# Designing a nanobody against proteasome assembly chaperone 4

The target was proteasome assembly chaperone 4: MNMENGACSGQSAVEAIGVHDFSEKLLEQVVHFHVMKLTGGFFLWVGASPVLSNLAVSMNSKFDSMPLSTLVLGDSSDTTPNSLAQRLTKKTKKQVFVSYNLPVTDSNLTLLVENRIRKEMELHPDKF

The starting nanobody, numbered sequentially along its chain, was: QVQLVESGGGLVQPGGSLRLSCAASGINLFLKLVGWYRQAPGKQRELVARSLLPPFTEYADSVKGRFTISRDNDKSTVYLQMNSLKPEDTAVYYCNIINLQKVFSGNAESWGQGTQVTVSS

A model of the two together, with the target as the first chain:
Amino acid sequence: MNMENGACSGQSAVEAIGVHDFSEKLLEQVVHFHVMKLTGGFFLWVGASPVLSNLAVSMNSKFDSMPLSTLVLGDSSDTTPNSLAQRLTKKTKKQVFVSYNLPVTDSNLTLLVENRIRKEMELHPDKF
Amino acid sequence: QVQLVESGGGLVQPGGSLRLSCAASGINLFLKLVGWYRQAPGKQRELVARSLLPPFTEYADSVKGRFTISRDNDKSTVYLQMNSLKPEDTAVYYCNIINLQKVFSGNAESWGQGTQVTVSS
Repeated sequence: MNMENGACSGQSAVEAIGVHDFSEKLLEQVVHFHVMKLTGGFFLWVGASPVLSNLAVSMNSKFDSMPLSTLVLGDSSDTTPNSLAQRLTKKTKKQVFVSYNLPVTDSNLTLLVENRIRKEMELHPDKF
Repeated sequence: QVQLVESGGGLVQPGGSLRLSCAASGINLFLKLVGWYRQAPGKQRELVARSLLPPFTEYADSVKGRFTISRDNDKSTVYLQMNSLKPEDTAVYYCNIINLQKVFSGNAESWGQGTQVTVSS
């Protein structure tokens, strides 16, 4: 799926360092991943179609070993975007924006998704 | 604090079109969650459309295929193109911007004052 249709203008004045798209079939579902590298962080979108169901933001804390994280958009009973953003910030020490847009989620799919993201970070660290 | 100014509302016949603008003068729209909300008399404010980065958008079911959110980063302006308007679209429309870089420090969210859209024969 091409997630860049409609964005025909150039990079923004602030920071769009690069875009990295990949996909994988996980538990009978094709999952698409969109990563936009930013100065000091990255945006990660995960889903099957290009919707924006939720958005979490995480950053390092000066006071706690666990990163700060907040859900800007979405259902507060769904902890997945917050938890994923927090863990990725802990791993990378970067500000992370996560939108998690899979319509049905169990804990097995969520684990596979996170493992796939971590694999991609190992394979292409410059994209994050 | 961002100042948001909506314009482009008015009276239109059913089937007509309007384009709303939200001027966010002096700011870069990158990493801003932008949206349009509306409130009809006696109803709660509801989401119409929102966008973070193209193509990642969300539309209310009632407006899908008829309304399009867009932005012009050079003009710091968010748009809502409204086509095939219906009487049910009559409401005050509000622009909303959330600065994702300020969500932990407060004052991340800004609202405009609203612009009236009336769809009537």

Nothing here was measured in an experiment; every structure and every effect on binding was a computational prediction.

## Round 1: F30→G, L31→Y and F56→W

The first round put F30→G, L31→Y and F56→W into the starting nanobody, and predicted binding was greatly reduced. In CDR1, F30 had rested against the target's E15, M36 and L38, and glycine had no side chain to replace it. Y31 gave up target F97 but hydrogen-bonded to the backbone of target I17, while W56 in CDR2 kept target H34, F43 and W45. Losing the ring at 30 was a plausible cause, though it was not tested alone. The starting design remained the parent.

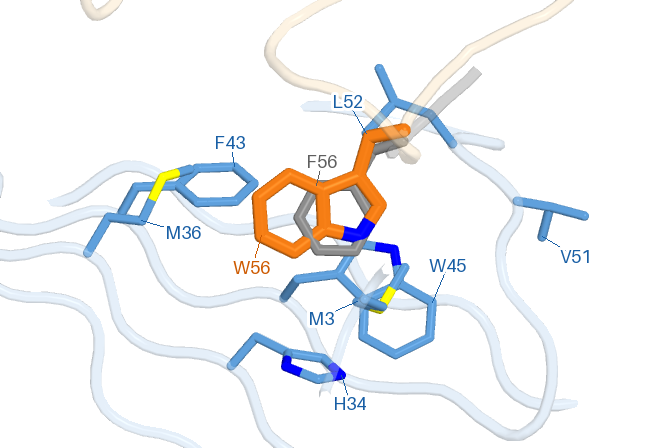
F56→W near target H34, M36, F43 and W45, with the old side chain gray, the new one orange and target residues blue. Throughout, dashed lines are the polar contacts of just the one model drawn; the discussion ignores those that don't recur across predictions.

## Round 2: L31→I, L52→Y and I98→D

With L31→I, L52→Y and I98→D, the nanobody was expected to be a far weaker binder. All three original side chains had made nonpolar contacts: L31 with target L38 and F97, L52 with target F43 and L55, and I98 with target V72. The variant could not be placed reliably, so crowding by tyrosine or the cost of burying aspartate could only be guessed at.

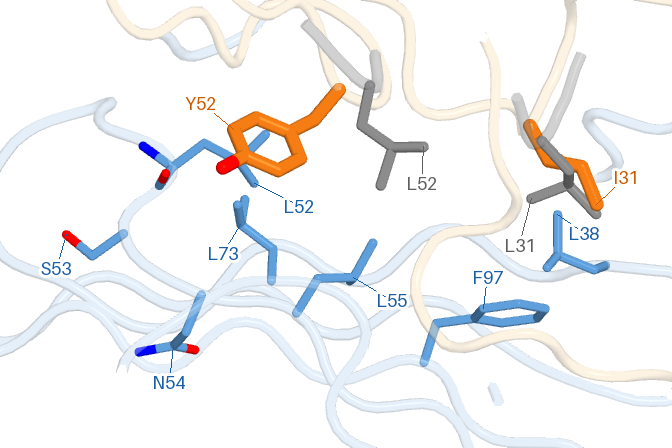
L52→Y and L31→I laid onto the parent's pose, near target L38, L55 and F97.

## Round 3: F30→L and P55→F

The pair F30→L and P55→F was predicted to impair binding. Although still hydrophobic, L30 did not hold the target patch of E15, M36 and L38. Binder position 55 left target M3 and P50 for V19, and the whole nanobody shifted. Either substitution could have driven that movement.

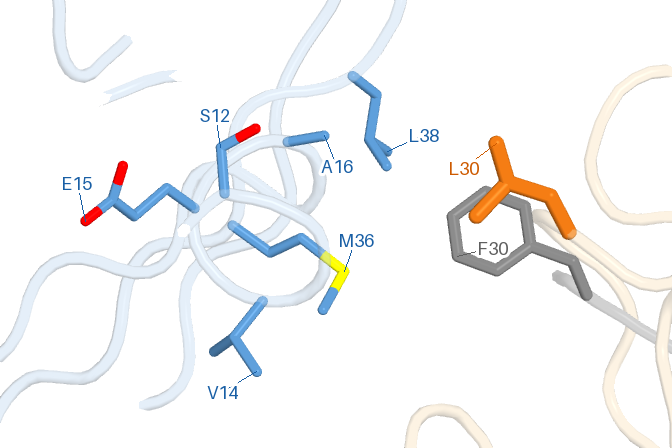
F30→L beside target E15, M36 and L38.

## Round 4: F56→L and I98→T

Next came F56→L with I98→T, a variant far inferior by the score. The parent's F56 had sat among the target's H34, F43 and W45 rings, and its I98 against target V72. No dependable pose emerged, but one substitution removed a ring and the other shortened a side chain and made it polar, so both may have loosened the packing.

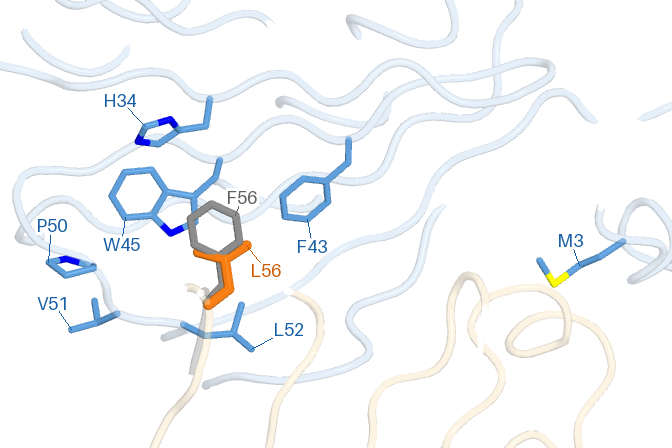
F56→L among target H34, F43, W45 and P50.

## Round 5: L33→I and E58→S

The variant carrying L33→I and E58→S was predicted to bind more tightly. I33 kept the contact with target L73 and also reached target L55. Where glutamate had only grazed target V51 and L52, serine hydrogen-bonded to the backbone of L52. Nearby, binder R50 gained a hydrogen bond to the backbone of target S53. A short polar side chain may have suited this exposed backbone better, although the two substitutions were not separated. This design became the parent.

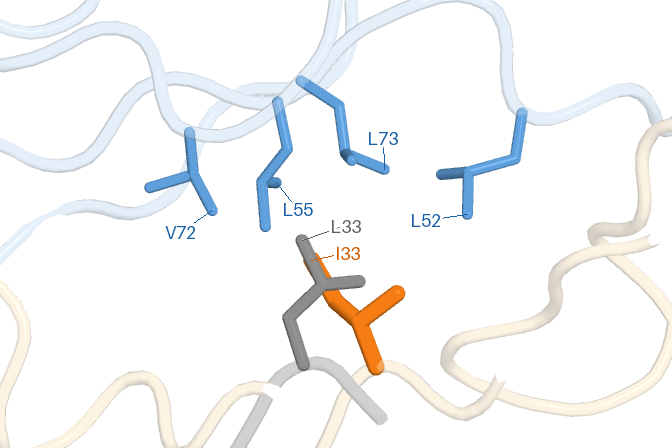
L33→I beside target L55, V72 and L73.

## Round 6: F104→L

On its own, F104→L greatly reduced predicted binding. This CDR3 phenylalanine had spanned target V57, M59, L68, S69 and T70, and with leucine there was no trustworthy model of the complex. Hydrophobic character alone was apparently insufficient; this stretch of the target's strands probably needed the broad, flat ring.

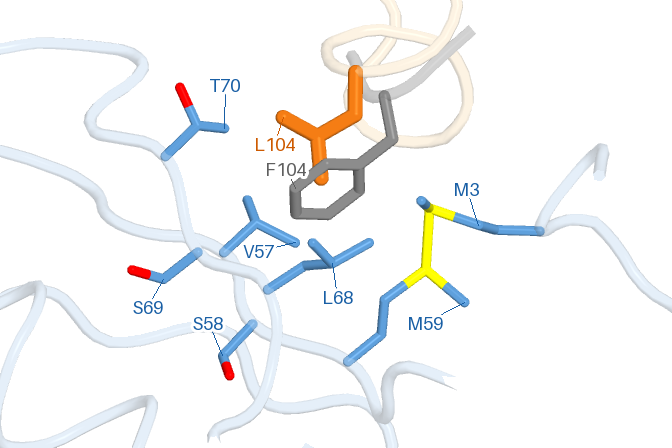
F104→L laid onto the parent's pose, near target V57, M59, L68 and T70.

## Round 7: F30→M, I33→S and F104→E

Combining F30→M, I33→S and F104→E gave a design expected to be a much weaker binder. It removed the ring facing target M36 and L38, put a small polar group opposite target L55 and L73, and offered a charge to the largely nonpolar patch around target M59. Any of these could have hurt, and the pose was too uncertain to show new contacts.

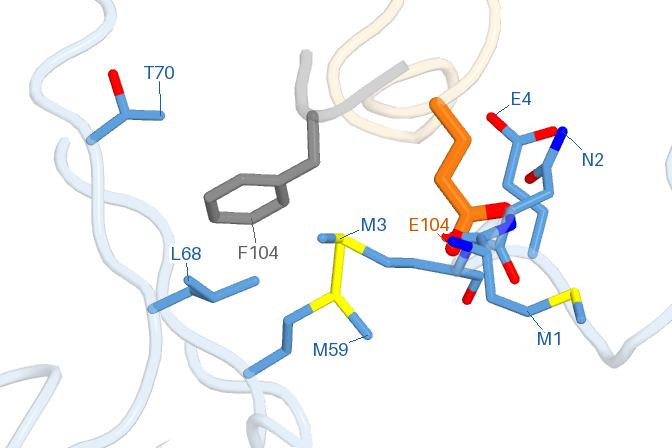
F104→E superimposed on the parent's pose, near target M59, L68 and T70.

## Round 8: I33→R, R50→H and F104→H

Together, I33→R, R50→H and F104→H were predicted to impair binding severely. The nanobody adopted a different pose, in which R33 hydrogen-bonded to the backbone of target V72 and H104 to target T70. H50, however, retained neither arginine's bonds to the backbone of target L52 and S53 nor its contact with L73. The new hydrogen bonds apparently could not make up for the arrangement that was lost.

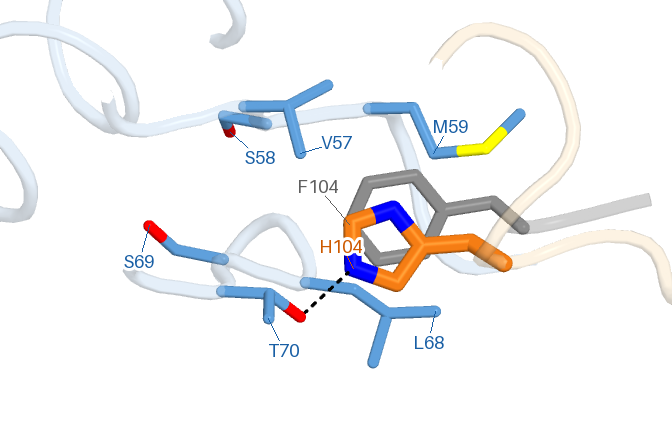
F104→H near target V57, M59 and T70, with the parent laid onto the new pose.

## Round 9: F56→L, T57→D and S58→N

Three neighboring substitutions, F56→L, T57→D and S58→N, left the design inferior by the score. L56 still touched target W45 and P50 but no longer H34 or F43. D57 lost the main-chain hydrogen bonds that threonine had made with target P50 and L52. Since N58 preserved the bond to target L52, the other two substitutions seemed likelier causes.

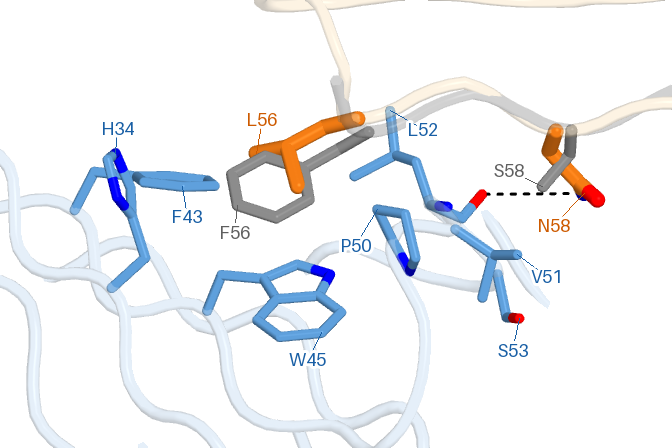
F56→L and S58→N near target F43, W45, P50 and L52.

## Round 10: L53→T, K102→A and V103→I

After L53→T, K102→A and V103→I, the nanobody was predicted to bind more weakly. The shorter T53 kept target M36 but lost F43, and I103 kept target V57 and V72 but lost T70. Binder position 102 had no lasting contact before or after, which pointed tentatively to thinner packing at the other two sites.

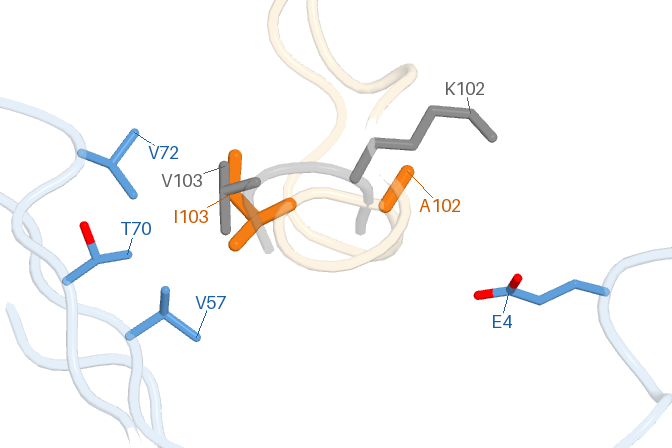
V103→I and K102→A with target V57, T70 and V72.

## Round 11: L53→Y, S58→H and Q101→M

Predicted binding was improved by L53→Y, S58→H and Q101→M. Tyrosine kept leucine's contacts with target M36 and F43, and added both packing and a hydrogen bond with target H34. M101 lay against target V14, as glutamine had, while H58 lost the bond to the backbone of target L52. A ring with a polar tip suited the mixed surface around target H34, making Y53 the likeliest contributor, though it was not isolated. All three substitutions passed into the new parent.

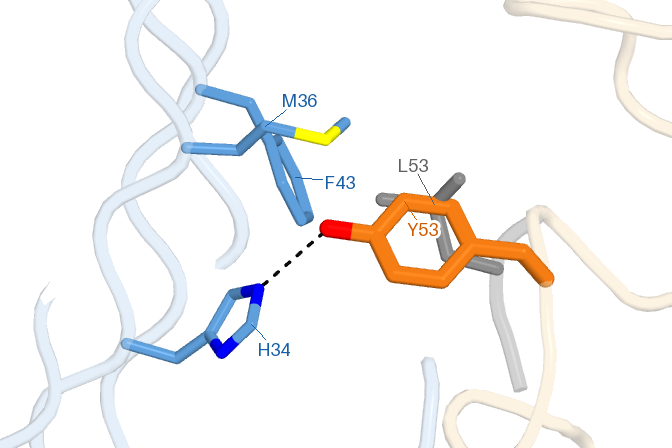
L53→Y beside target H34, M36 and F43.

## Round 12: T57→L, L100→W and V103→W

The set T57→L, L100→W and V103→W was far inferior by the score. In the parent, L100 had fitted against target L55, V72 and F97, V103 had met target V57, T70 and V72, and T57 had paired with the target backbone. The variant found no convincing placement. Two tryptophans may simply have been too bulky for spaces occupied by leucine and valine.

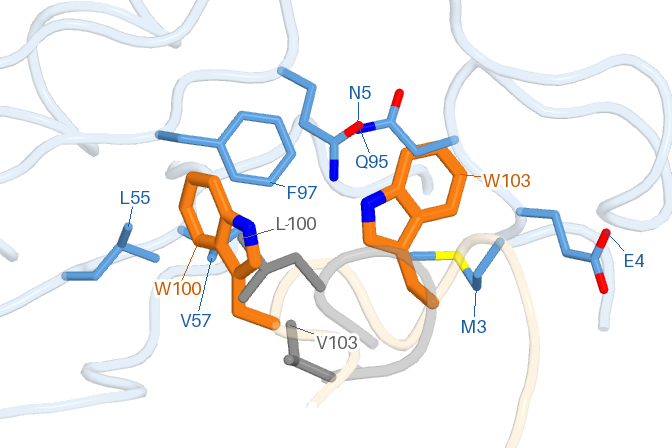
L100→W and V103→W laid onto the parent's pose, near target L55, V57 and F97.

## Round 13: H58→S

The single reversion H58→S was predicted to improve binding. Histidine had only brushed target L52, whereas serine restored the hydrogen bond to its backbone, even as binder T57 lost its own bond to that residue. The small hydroxyl-bearing side chain apparently fitted better, suggesting that round 11 had carried an unfavorable substitution within a favorable set. This design, retaining I33, Y53 and M101, became the parent.

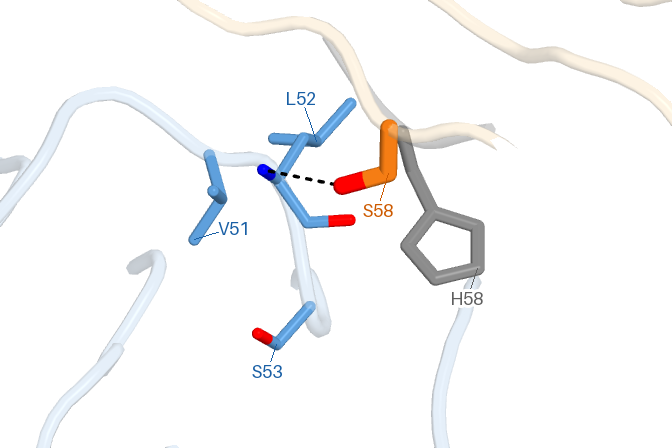
H58→S beside target V51, L52 and S53.

## Round 14: L31→F, R50→L and F56→Y

With L31→F, R50→L and F56→Y, predicted binding was essentially unchanged. F31 exchanged target V14 for F43 and F97, and Y56 lost target F43 but hydrogen-bonded to H34. L50 kept target L73 while giving up arginine's bonds to the target backbone, and the bond to target L52 passed from binder S58 to T57. Gains and losses may have cancelled, and the parent was kept.

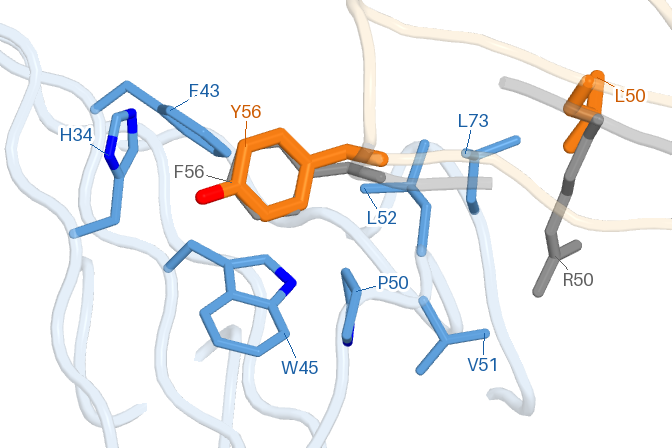
F56→Y and R50→L near target H34, W45, L52 and L73.

## Round 15: Y53→L and P55→E

A nanobody bearing Y53→L and P55→E was predicted to bind far more weakly. L53 held only target M36, losing F43 and all interaction with H34. Glutamate scarcely reached target P50, against which proline had packed. The result fitted an important role for Y53, but replacing a rigid proline with a flexible, charged residue could also have unsettled the loop.

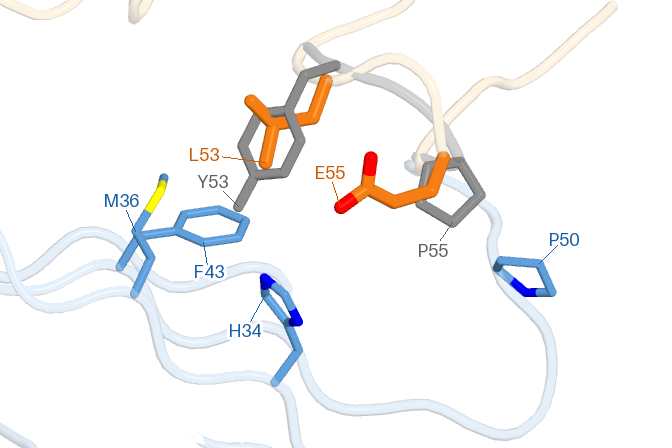
Y53→L and P55→E with target H34, M36, F43 and P50.

## Round 16: F56→I

F56→I alone was predicted to impair binding greatly. Isoleucine stayed against target W45 and L52 but lost H34 and F43, the same two residues that leucine had lost in round 9. With no other substitution involved, this was the clearest indication that the target's aromatic cluster favored a ring over a branched aliphatic chain.

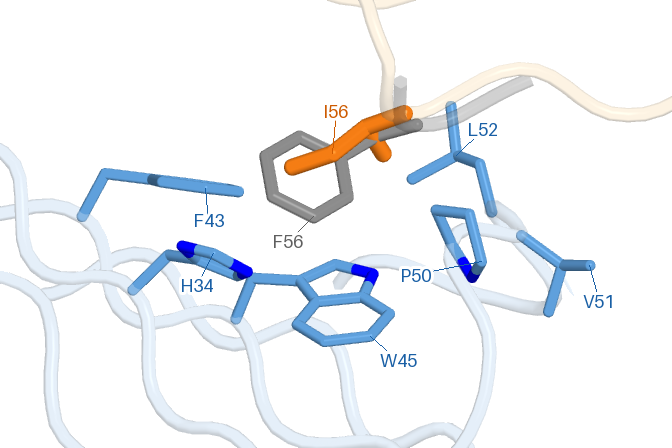
F56→I among target H34, F43, W45 and L52.

## Round 17: N28→S, L52→M and N99→H

The combination N28→S, L52→M and N99→H was expected to make a much weaker binder. S28 lost asparagine's contact with target E4, M52 still met target F43, and binder position 99 remained without a stable partner. The pose shifted, with binder F30 and L31 losing target V14 and binder R50 losing its bond to target L52. Other contacts appeared, however, so the contacts did not readily explain so large a decline.

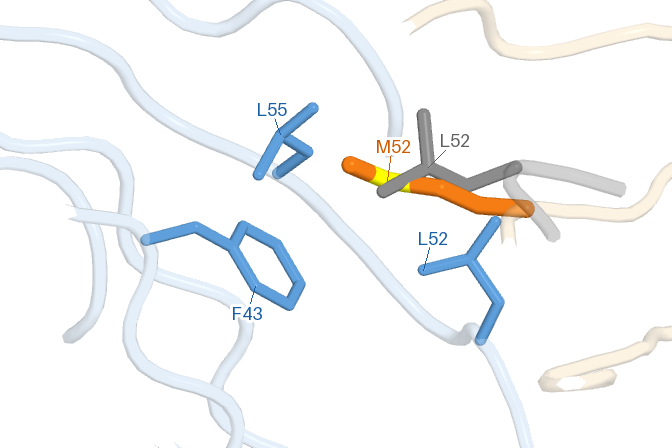
Binder L52→M near target F43, L52 and L55.

## Round 18: S51→M

S51→M left predicted binding about the same. Serine and methionine both merely skimmed target L52, suggesting that this side chain contributed little to the interface. Binder T57 regained its main-chain bond to that residue without evident benefit, and the substitution was not carried forward.

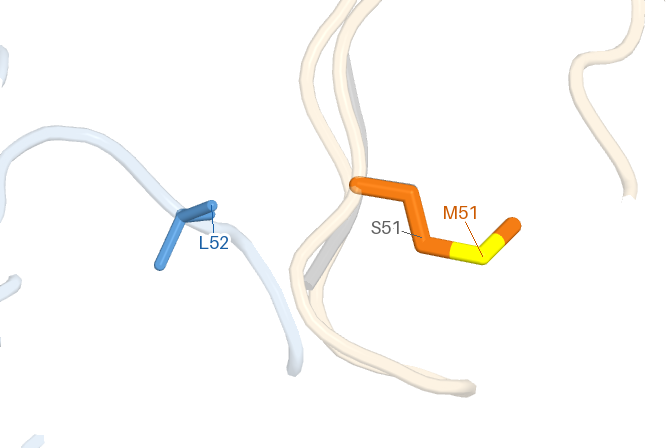
S51→M beside target L52.

## The resulting design: L33→I, L53→Y, E58→S and Q101→M

The best design overall came from round 13. It was far superior to the start by the score, and its interface was modelled with confidence.

Its sequence was: QVQLVESGGGLVQPGGSLRLSCAASGINLFLKIVGWYRQAPGKQRELVARSLYPPFTSYADSVKGRFTISRDNDKSTVYLQMNSLKPEDTAVYYCNIINLMKVFSGNAESWGQGTQVTVSS

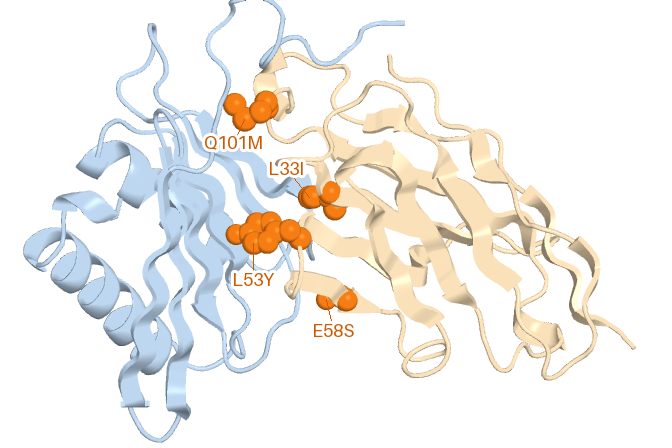
The whole final complex, with the target pale blue, the binder pale orange and side chains that differ from the start as orange spheres.

## What the predictions favored

Above all, the predictions favored aromatic rings on the target's largely hydrophobic strands. The firmest cases were binder F104, over target V57, M59 and L68, and binder F56, among target H34, F43 and W45. At each, a single aliphatic replacement was very costly. Tyrosine was favored at binder position 53, where it could both pack and hydrogen-bond with target H34, and phenylalanine at 30, against target M36 and L38, although that evidence came from combined substitutions.

Around those rings, the preferred designs had medium-sized nonpolar side chains at binder positions 33, 52, 98, 100 and 103, and proline at 55. Polar contacts centered on the backbone of target L52 and S53, served by binder R50 and a small serine at 58. There was some latitude: methionine was tolerated at binder position 51, as were F31, L50 and Y56 together.

The predictions argued against removing the anchoring rings and, less directly, against putting charges or small polar groups onto nonpolar patches or crowding CDR3 with tryptophans. Added hydrogen bonds accompanied better predicted binding only when the aromatic packing stayed in place.